Designing a minibinder against the molecular chaperone Tir

The target is the molecular chaperone Tir from Prevotellaceae, possibly a single domain of it.

Target sequence: MDEKKRIYVIFDHSADMLTFSEIKSSCNAEGSCNYFYTIDYSDDYNNKIKANSAIKTASVVLVMVDSNSKYLGGMYDYEIDSALHQEKPIIVVNKNGNRSIDLDNCPICLRNKFALHISNSPDIINAAILVWPLYYDMHKDEEKHSMYLEDSIYKHYNL

Starting binder sequence: MDYDRDDDGRALFALVLAVIRGLRARENGGPVDDDEFADLFRAQLTDAEIDEALELAESLYRVATPRLRRAVRRAERILRRARRRR

Here is the predicted structure of the unmutated complex.
């Protein structure tokens, strides 16, 4: 039975809604992914409960990082911590195009965590969504930290 | 600082690249340069890393949609070709 992959997205709704919409459009062309997020992002207990439940059902968590991410706090930080505590595979998308961890902008709670850091490229995001959860499951009992894709992946596809 | 990098990501690299190539080949309908990817994998991956990538591919195959399954089988073919080219 075919079932779409459930992707929970953590992002700054005020700054990155357009970027999220572009990713959703580009990375869902075959209808293979179902993207979701907590619509009401106010920092209250009901939204936290909804977020925890949605993250629990996700196959993978996508965290979008921009220059303001480490200052956001509130629901943004809460959702990241929830994904980490629930041991979900996490992909970090750098809006500025960094192909590895962006130590200047990455939220502190994601530093030194076993997560994949990629650029904001739809082709790379779509492939990572498919493959990273499997790699994560195979290696999560190992002491691994921030991961990235070799530049040759990006260069080969003119990215 | 240098110890924050994970050098074990080459199997993930190989599988991601093969998936992207398979998906792009379907969209464009044109031939895909399997020999170029096989040469890339041979130059950058050990036999053990290729074997891990093949294990990942089989795991992905079992949960994949029909479109992804075709791309995964192509990726496995490329990886096996890279492993045999000595």
């Amino acid at each position: 039975m075919d079932e779409k992959k459930r992707i929970y997205v953590i992002f700054d709704h005020s700054a990155d809604m357009l970027t999220f919409s572009e990713i959703k459009s580009s990375c869902n062309a075959e209808g293979s992914c179902n993207y979701f997020y907590t619509i009401d992002y106010s920092d209250d207990y009901n939204n936290k409960i909804k977020a925890n439940s949605a993250i629990k059902t996700a196959s993978v968590v996508l965290v979008m990082v921009d220059s303001n991410s480490k200052y956001l706090g509130g629901m943004y930080d809460y959702e990241i911590d929830s994904a980490l505590h629930q041991e979900k595979p996490i992909i970090v998308v750098n809006k500025n195009g960094n192909r590895s961890i962006d130590l200047d902008n990455c939220p502190i709670c994601l530093r030194n965590k076993f997560a994949l850091h990629i650029s904001n490229s739809p082709d790379i995001i779509n492939a990572a969504i498919l493959v990273w959860p499997l790699y994560y499951d195979m290696h999560k009992d190992e002491e691994k930290h921030s991961m990235y894709l070799e530049d040759s992946i990006y260069k080969h596809y003119n990215l | 600082m240098d110890y924050d990098r994970d050098d074990d990501g080459r199997a993930l690299f190989a599988l991601v690249l093969a998936v992207i190539r398979g998906l792009r080949a379907r969209e464009n309908g044109g031939p895909v340069d399997d020999d170029e990817f096989a040469d890339l994998f041979r130059a950058q991956l050990t036999d053990a890393e290729i074997d891990e990538a093949l294990e990942l591919a089989e795991s992905l195959y079992r949960v994949a949609t029909p479109r992804l399954r075709r791309a995964v089988r192509r990726a496995e073919r490329i990886l096996r070709r890279a492993r045999r080219r000595r």

All structures and binding outcomes here are computational predictions, and none has been measured.

Round 1 tries I20V+L23H, and the pair ranks worse than the starting design, which remains the current lead. Both positions lie in the binder's first helix, where I20 rests against target I124, A127 and Y157, and L23 only grazes target E30. The variant cannot be placed reliably on the target. A shorter side chain at 20 or a more polar one at 23 could be responsible.

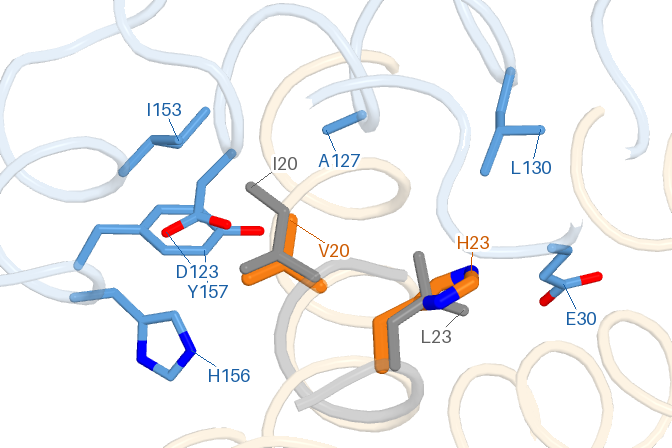
I20V+L23H, with old side chains in gray, new ones in orange, and target residues including E30, A127 and Y157 in blue. Dashes in these pictures mark polar contacts in a single prediction; the text counts only contacts that most of the models share.

Round 2 makes L17F+L68I and comes out far ahead in the prediction. In helix 1, F17 keeps the leucine's contacts with target I153, H156 and Y157, including a backbone hydrogen bond to Y157. In helix 4, I68 meets target L130 as L68 does. Elsewhere, binder E27 no longer sits near the like-charged target E30. A broader aromatic surface, a better fit at L130 or less repulsion may help, but neither substitution can be credited alone. Both are carried forward.

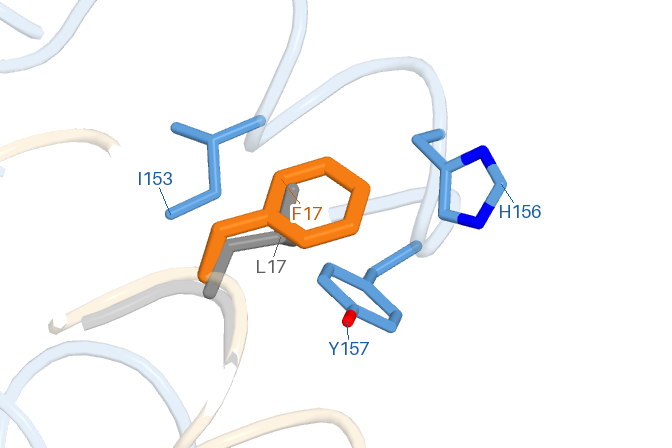
L17F beside target I153, H156 and Y157.

In round 3, I20V on its own ranks far worse than the current lead. The isoleucine reaches target D123, I124, A127, I153 and Y157, whereas valine yields no dependable binding pose. Valine is similarly branched but one carbon smaller, which suggests that this patch needs the extra reach of isoleucine.

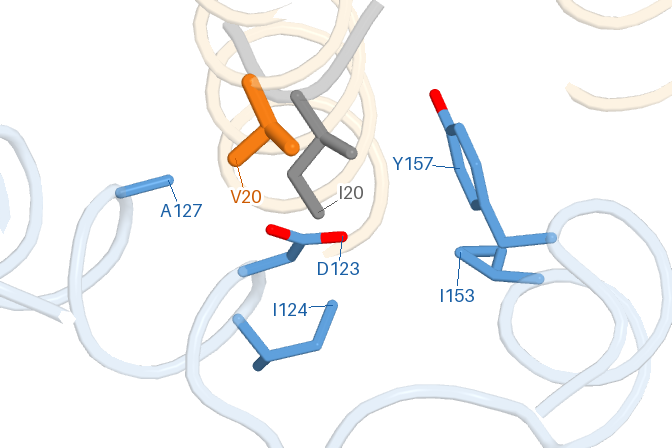
I20V among target D123, I124, A127, I153 and Y157.

Round 4 tests L12Q, which falls far behind in the prediction. From helix 1, L12 nestles among target V131, W132, Y135 and L149, and with glutamine the binder's placement becomes uncertain. These neighbors are largely nonpolar, so an amide would probably give up water without finding enough hydrogen-bond partners in return.

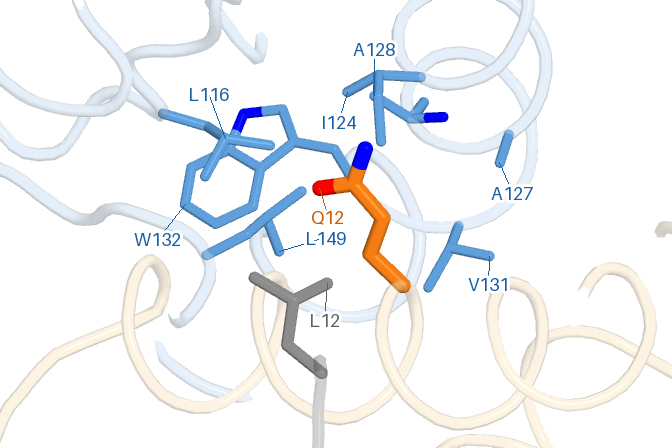
L12Q laid onto the earlier design's pose, with target residues including V131, W132 and L149.

Round 5 combines F37Y+L56I, and the design ranks far worse. In the current lead, F37 of helix 2 touches target H156, while L56 of helix 3 lies against target L134, Y135 and M138. No trustworthy complex emerges for the variant. Both substitutions look conservative, yet one adds a polar hydroxyl and the other moves a branch next to the backbone, where helices tolerate it less well. Either could disturb the fit.

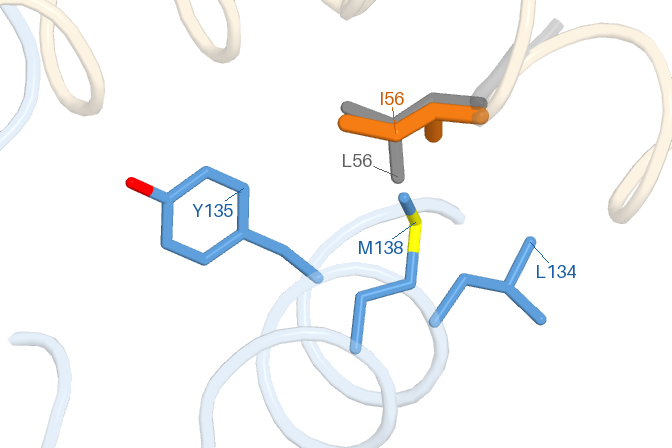
L56I beside target L134, Y135 and M138.

With R10I, round 6 comes out far behind in the prediction. R10, in helix 1, forms a salt bridge with target E150. Isoleucine cannot pair with that charge, and the variant has no well-defined pose. The bridge may help orient the binder at this stage.

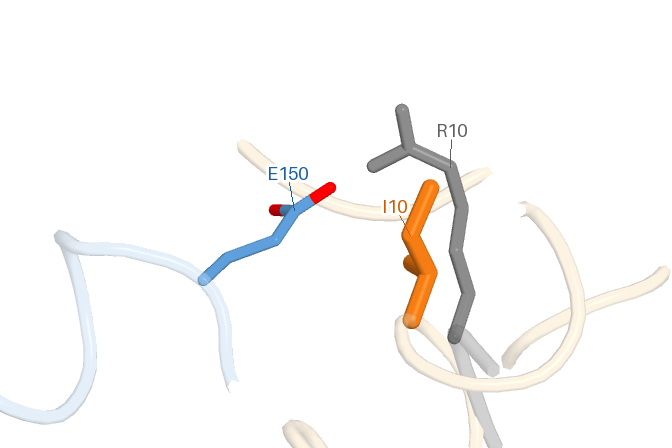
R10I beside target E150.

Round 7 introduces L12F, which ranks far better. Like the leucine, F12 contacts target V131, W132 and Y135, but it leaves L149 and also reaches L116, A128 and M147. The binder shifts on the target: its F13 trades target E150 and I153 for L116, Y148 and L149, and its R10 loses the bridge to E150. Taken with L12Q, this suggests a hydrophobic pocket that a ring fills more fully than leucine does. It also shows that the R10 bridge is not needed in every pose. F12 joins the current lead.

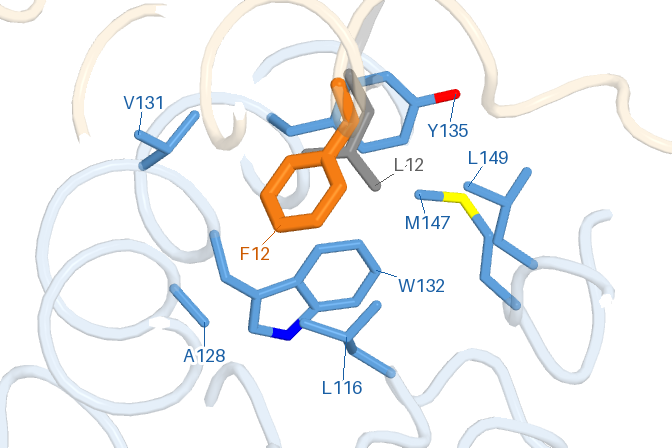
L12F among target L116, A128, V131, W132, Y135, M147 and L149.

Round 8 tries E52Y in helix 3, and the result ranks far worse. The glutamate forms a hydrogen bond with target H139, and tyrosine keeps such a bond while adding contact with target Y135. However, the binder moves, so that its F12 loses target A128 and M147 and its E55 loses target M138. The bulky ring seems to gain a local contact at the expense of packing elsewhere.

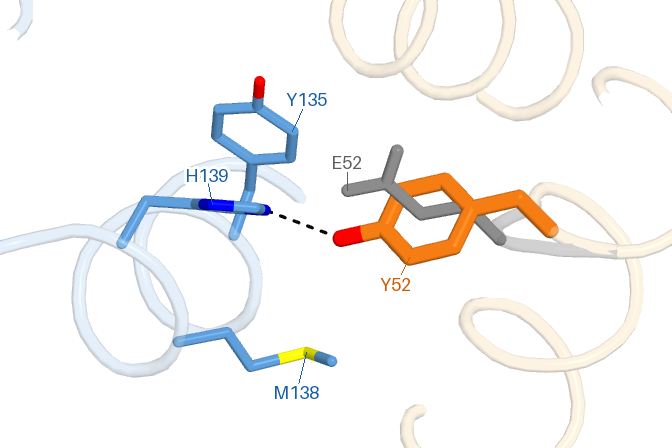
E52Y near target Y135, M138 and H139.

In round 9, I68H lands far behind the current lead in the prediction. Histidine still touches target L130, but the binder settles differently. Its F12, F13 and V16 lose target A128, L116 and A127 respectively, while F12 picks up target L149, F13 gains E150 and F17 gains I153. A polar ring probably suits L130 less well than leucine or isoleucine does, with effects that spread to helix 1.

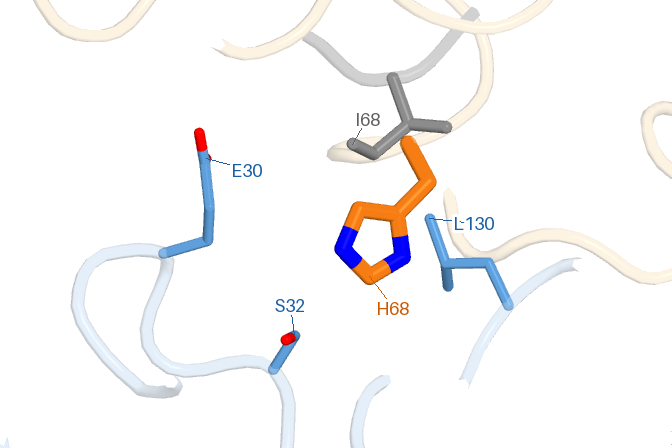
I68H with target E30, S32 and L130.

Round 10 makes R26Q, and this ranks better. Neither arginine nor glutamine at this helix 1 position holds a lasting contact with the target. The difference appears in helix 2, where binder Q44 gains a hydrogen bond to target Y157. Removing a charge may adjust how the binder's helices sit together, though the contacts do not establish a mechanism. Q26 is carried forward.

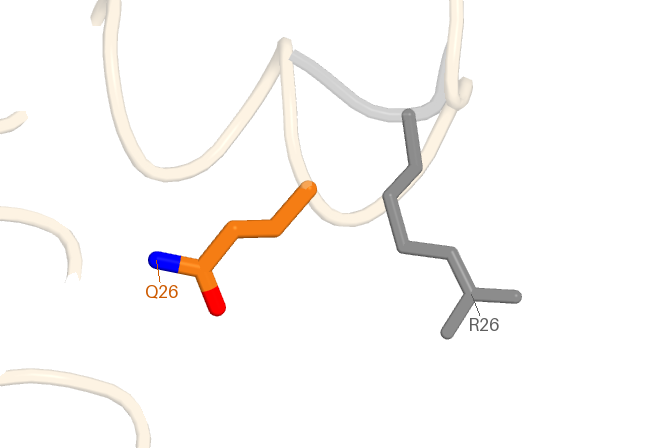
R26Q, with no target residue close enough to draw.

Round 11 tests D2S, which ranks about the same as the current lead. The position lies in the binder's opening loop and has no stable partner on the target before or after, so its charge appears to matter little. The binder keeps D2.

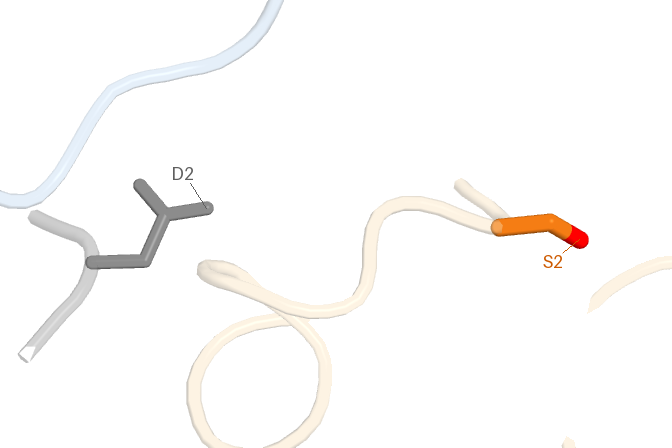
D2S, with the old binder laid onto the new pose and no target residue near enough to show.

Round 12 pairs F13N+E52Y and comes out behind in the prediction. F13 lies against target L116, Y148 and L149, whereas N13 meets L149, E150 and I153 and forms a hydrogen bond to the E150 backbone. Y52 retains the bond to target H139 and presses against both H139 and M138. The pose changes: binder F12 and V16 gain target L149, while F17 gains target I153 but loses L149, Y154 and L159. The added polar bond may not repay the lost aromatic packing, although the two substitutions cannot be separated here.

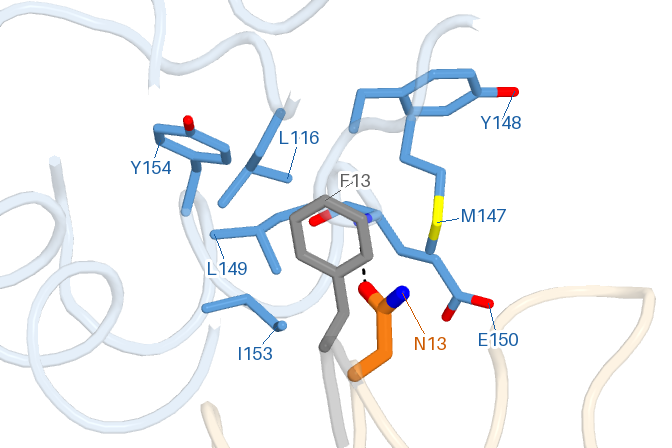
F13N with target residues including L116, Y148, L149, E150 and I153.

Round 13 applies E52Y alone, now with Q26 present, and it ranks worse. Again tyrosine keeps the hydrogen bond to target H139 and adds contact with Y135. Binder D8 also comes to lie against target Y135, but binder Q44 loses both its packing and its hydrogen bond with target Y157. As in round 8, making room for the ring appears to cost contacts in another part of the interface.

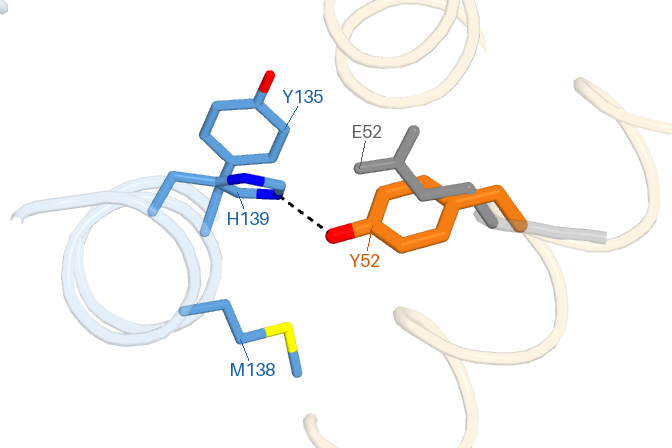
E52Y alongside target Y135, M138 and H139.

In round 14, D6E leaves the ranking essentially unchanged. Neither acid at this loop position engages the target consistently, so lengthening the side chain while keeping its charge probably has little to act on. The substitution is not kept.

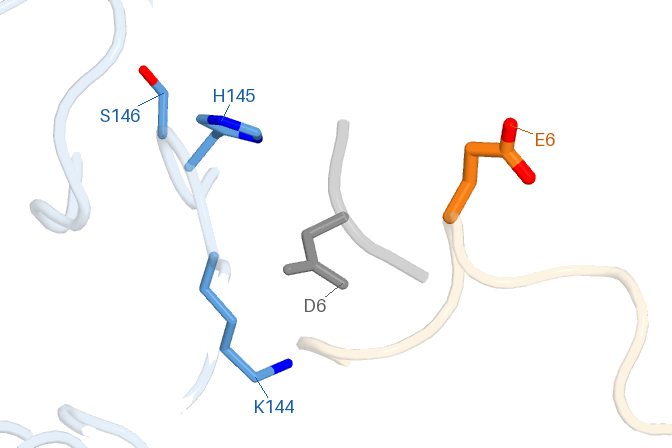
D6E with target K144, H145 and S146.

Round 15 tries E27R+E55R, which comes out about level in the prediction. Position 27 in helix 1 has no persistent target contact with either charge. In helix 3, E55 leans on target M138, which R55 only brushes. That contact therefore seems minor, and neither acid appears essential. The current lead stands.

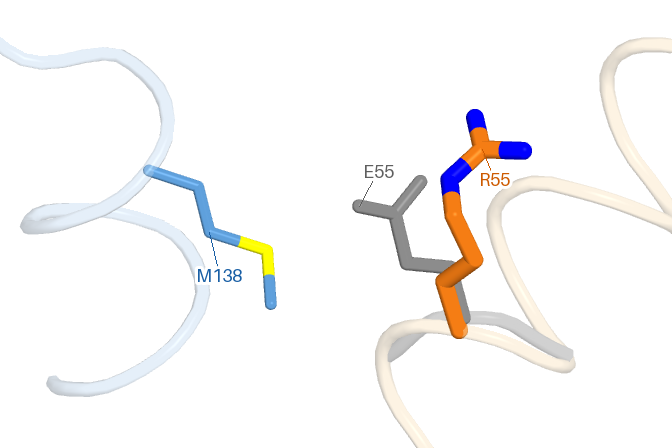
E55R beside target M138.

With V63N, round 16 also ranks about the same. V63, in helix 3, makes no regular contact with the target, and asparagine just skims the target's D2. Added polarity seems to be tolerated at this edge of the interface, but the current lead retains valine.

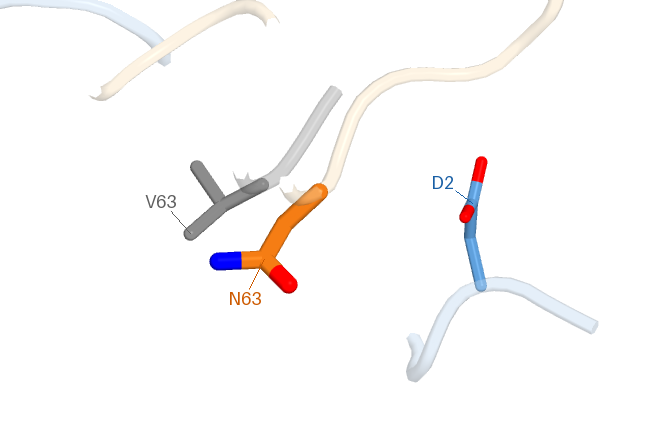
V63N near the target's D2.

Round 17 introduces L56K, which ranks far worse. Leucine covers target L134, Y135 and M138, while the lysine variant finds no convincing position on the target. Burying a charge against this nonpolar patch is the likely cost. This round isolates position 56 as sensitive, although it does not settle the part played by L56I in round 5.

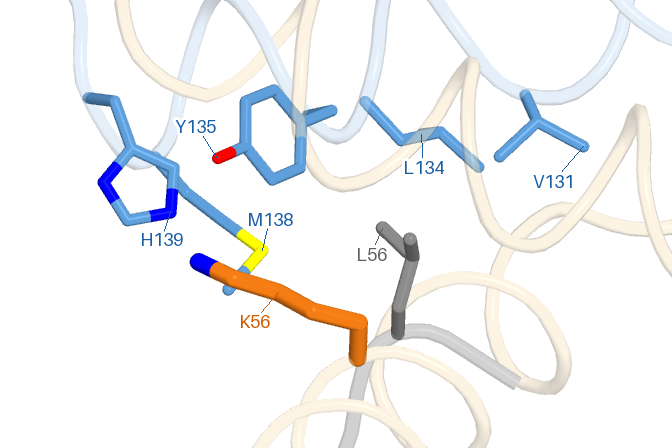
L56K laid onto the earlier design's pose, with target V131, L134, Y135, M138 and H139.

Round 18 makes D8Q and roughly ties with the current lead. In helix 1, D8 has a backbone hydrogen bond to target Y135 and a salt bridge with K144, but it also sits near the negatively charged target E142. Q8 gives these up and makes only glancing contact with target M147 and Y148, while binder D7 takes over the bridge to K144. That handover and the relief of repulsion may offset the losses. D8 stays.

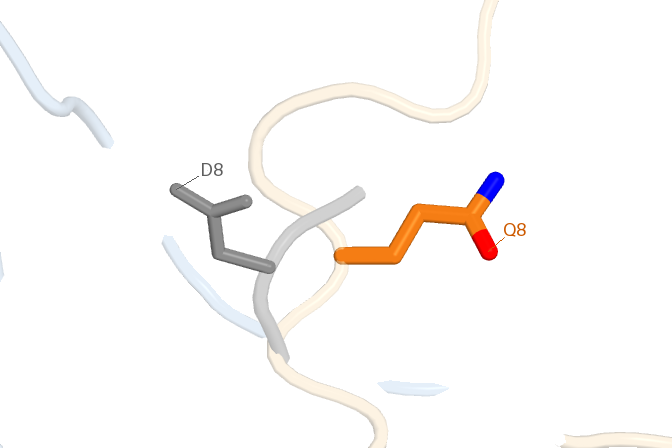
D8Q, with the old binder laid onto the new pose and no target residue close enough to draw.

The best design overall is the one from round 10. It carries L12F+L17F+R26Q+L68I, ranks far better than the starting design, and has a confidently predicted interface.

Final binder sequence: MDYDRDDDGRAFFALVFAVIRGLRAQENGGPVDDDEFADLFRAQLTDAEIDEALELAESLYRVATPRIRRAVRRAERILRRARRRR

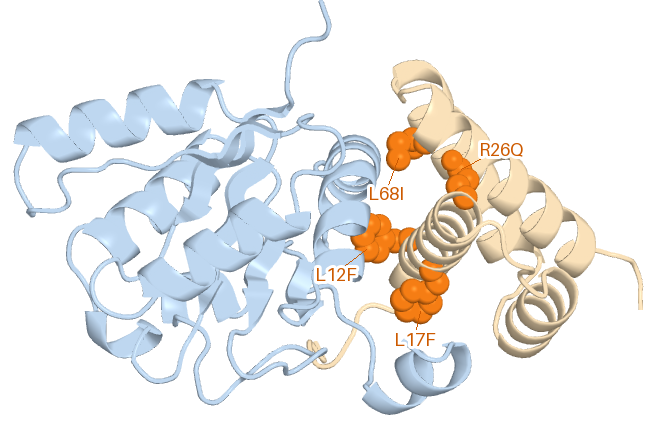
The whole final complex, with the target in pale blue, the binder in pale orange, and side chains that differ from the start as orange spheres.

Against this target, the predictions favor a large hydrophobic face on the binder's first helix. Position 12 does best with phenylalanine in the pocket around target V131, W132 and Y135, and position 20 prefers isoleucine to valine against target I124 and A127. Between them, binder F13 covers target L116, Y148 and L149, binder L15 and V16 meet target V131, and binder F17 reaches target L149, Y154, Y157 and L159. The evidence for aromatic rings at 13 and 17 comes only from paired substitutions.

The other helices extend this surface. The predictions favor leucine at 56, against target L134, Y135 and M138, and an aliphatic side chain at 68, against target L130. Binder F37, L40, F41 and Q44 gather around target Y157, and glutamine at 26 seems to help indirectly. Among the polar contacts, glutamate is preferred to tyrosine at 52, opposite target H139. Binder R24 and R67 form salt bridges with target D123 and E30 respectively, although neither is tested by substitution.

The predictions argue against placing polar or charged side chains on the hydrophobic patches, shortening position 20, or adding a bulky ring at 52. The substitutions tried in the opening loop and at positions 8, 27, 55 and 63 make little difference. A new contact appears worthwhile only when the central hydrophobic packing and the contacts around it hold up as a whole.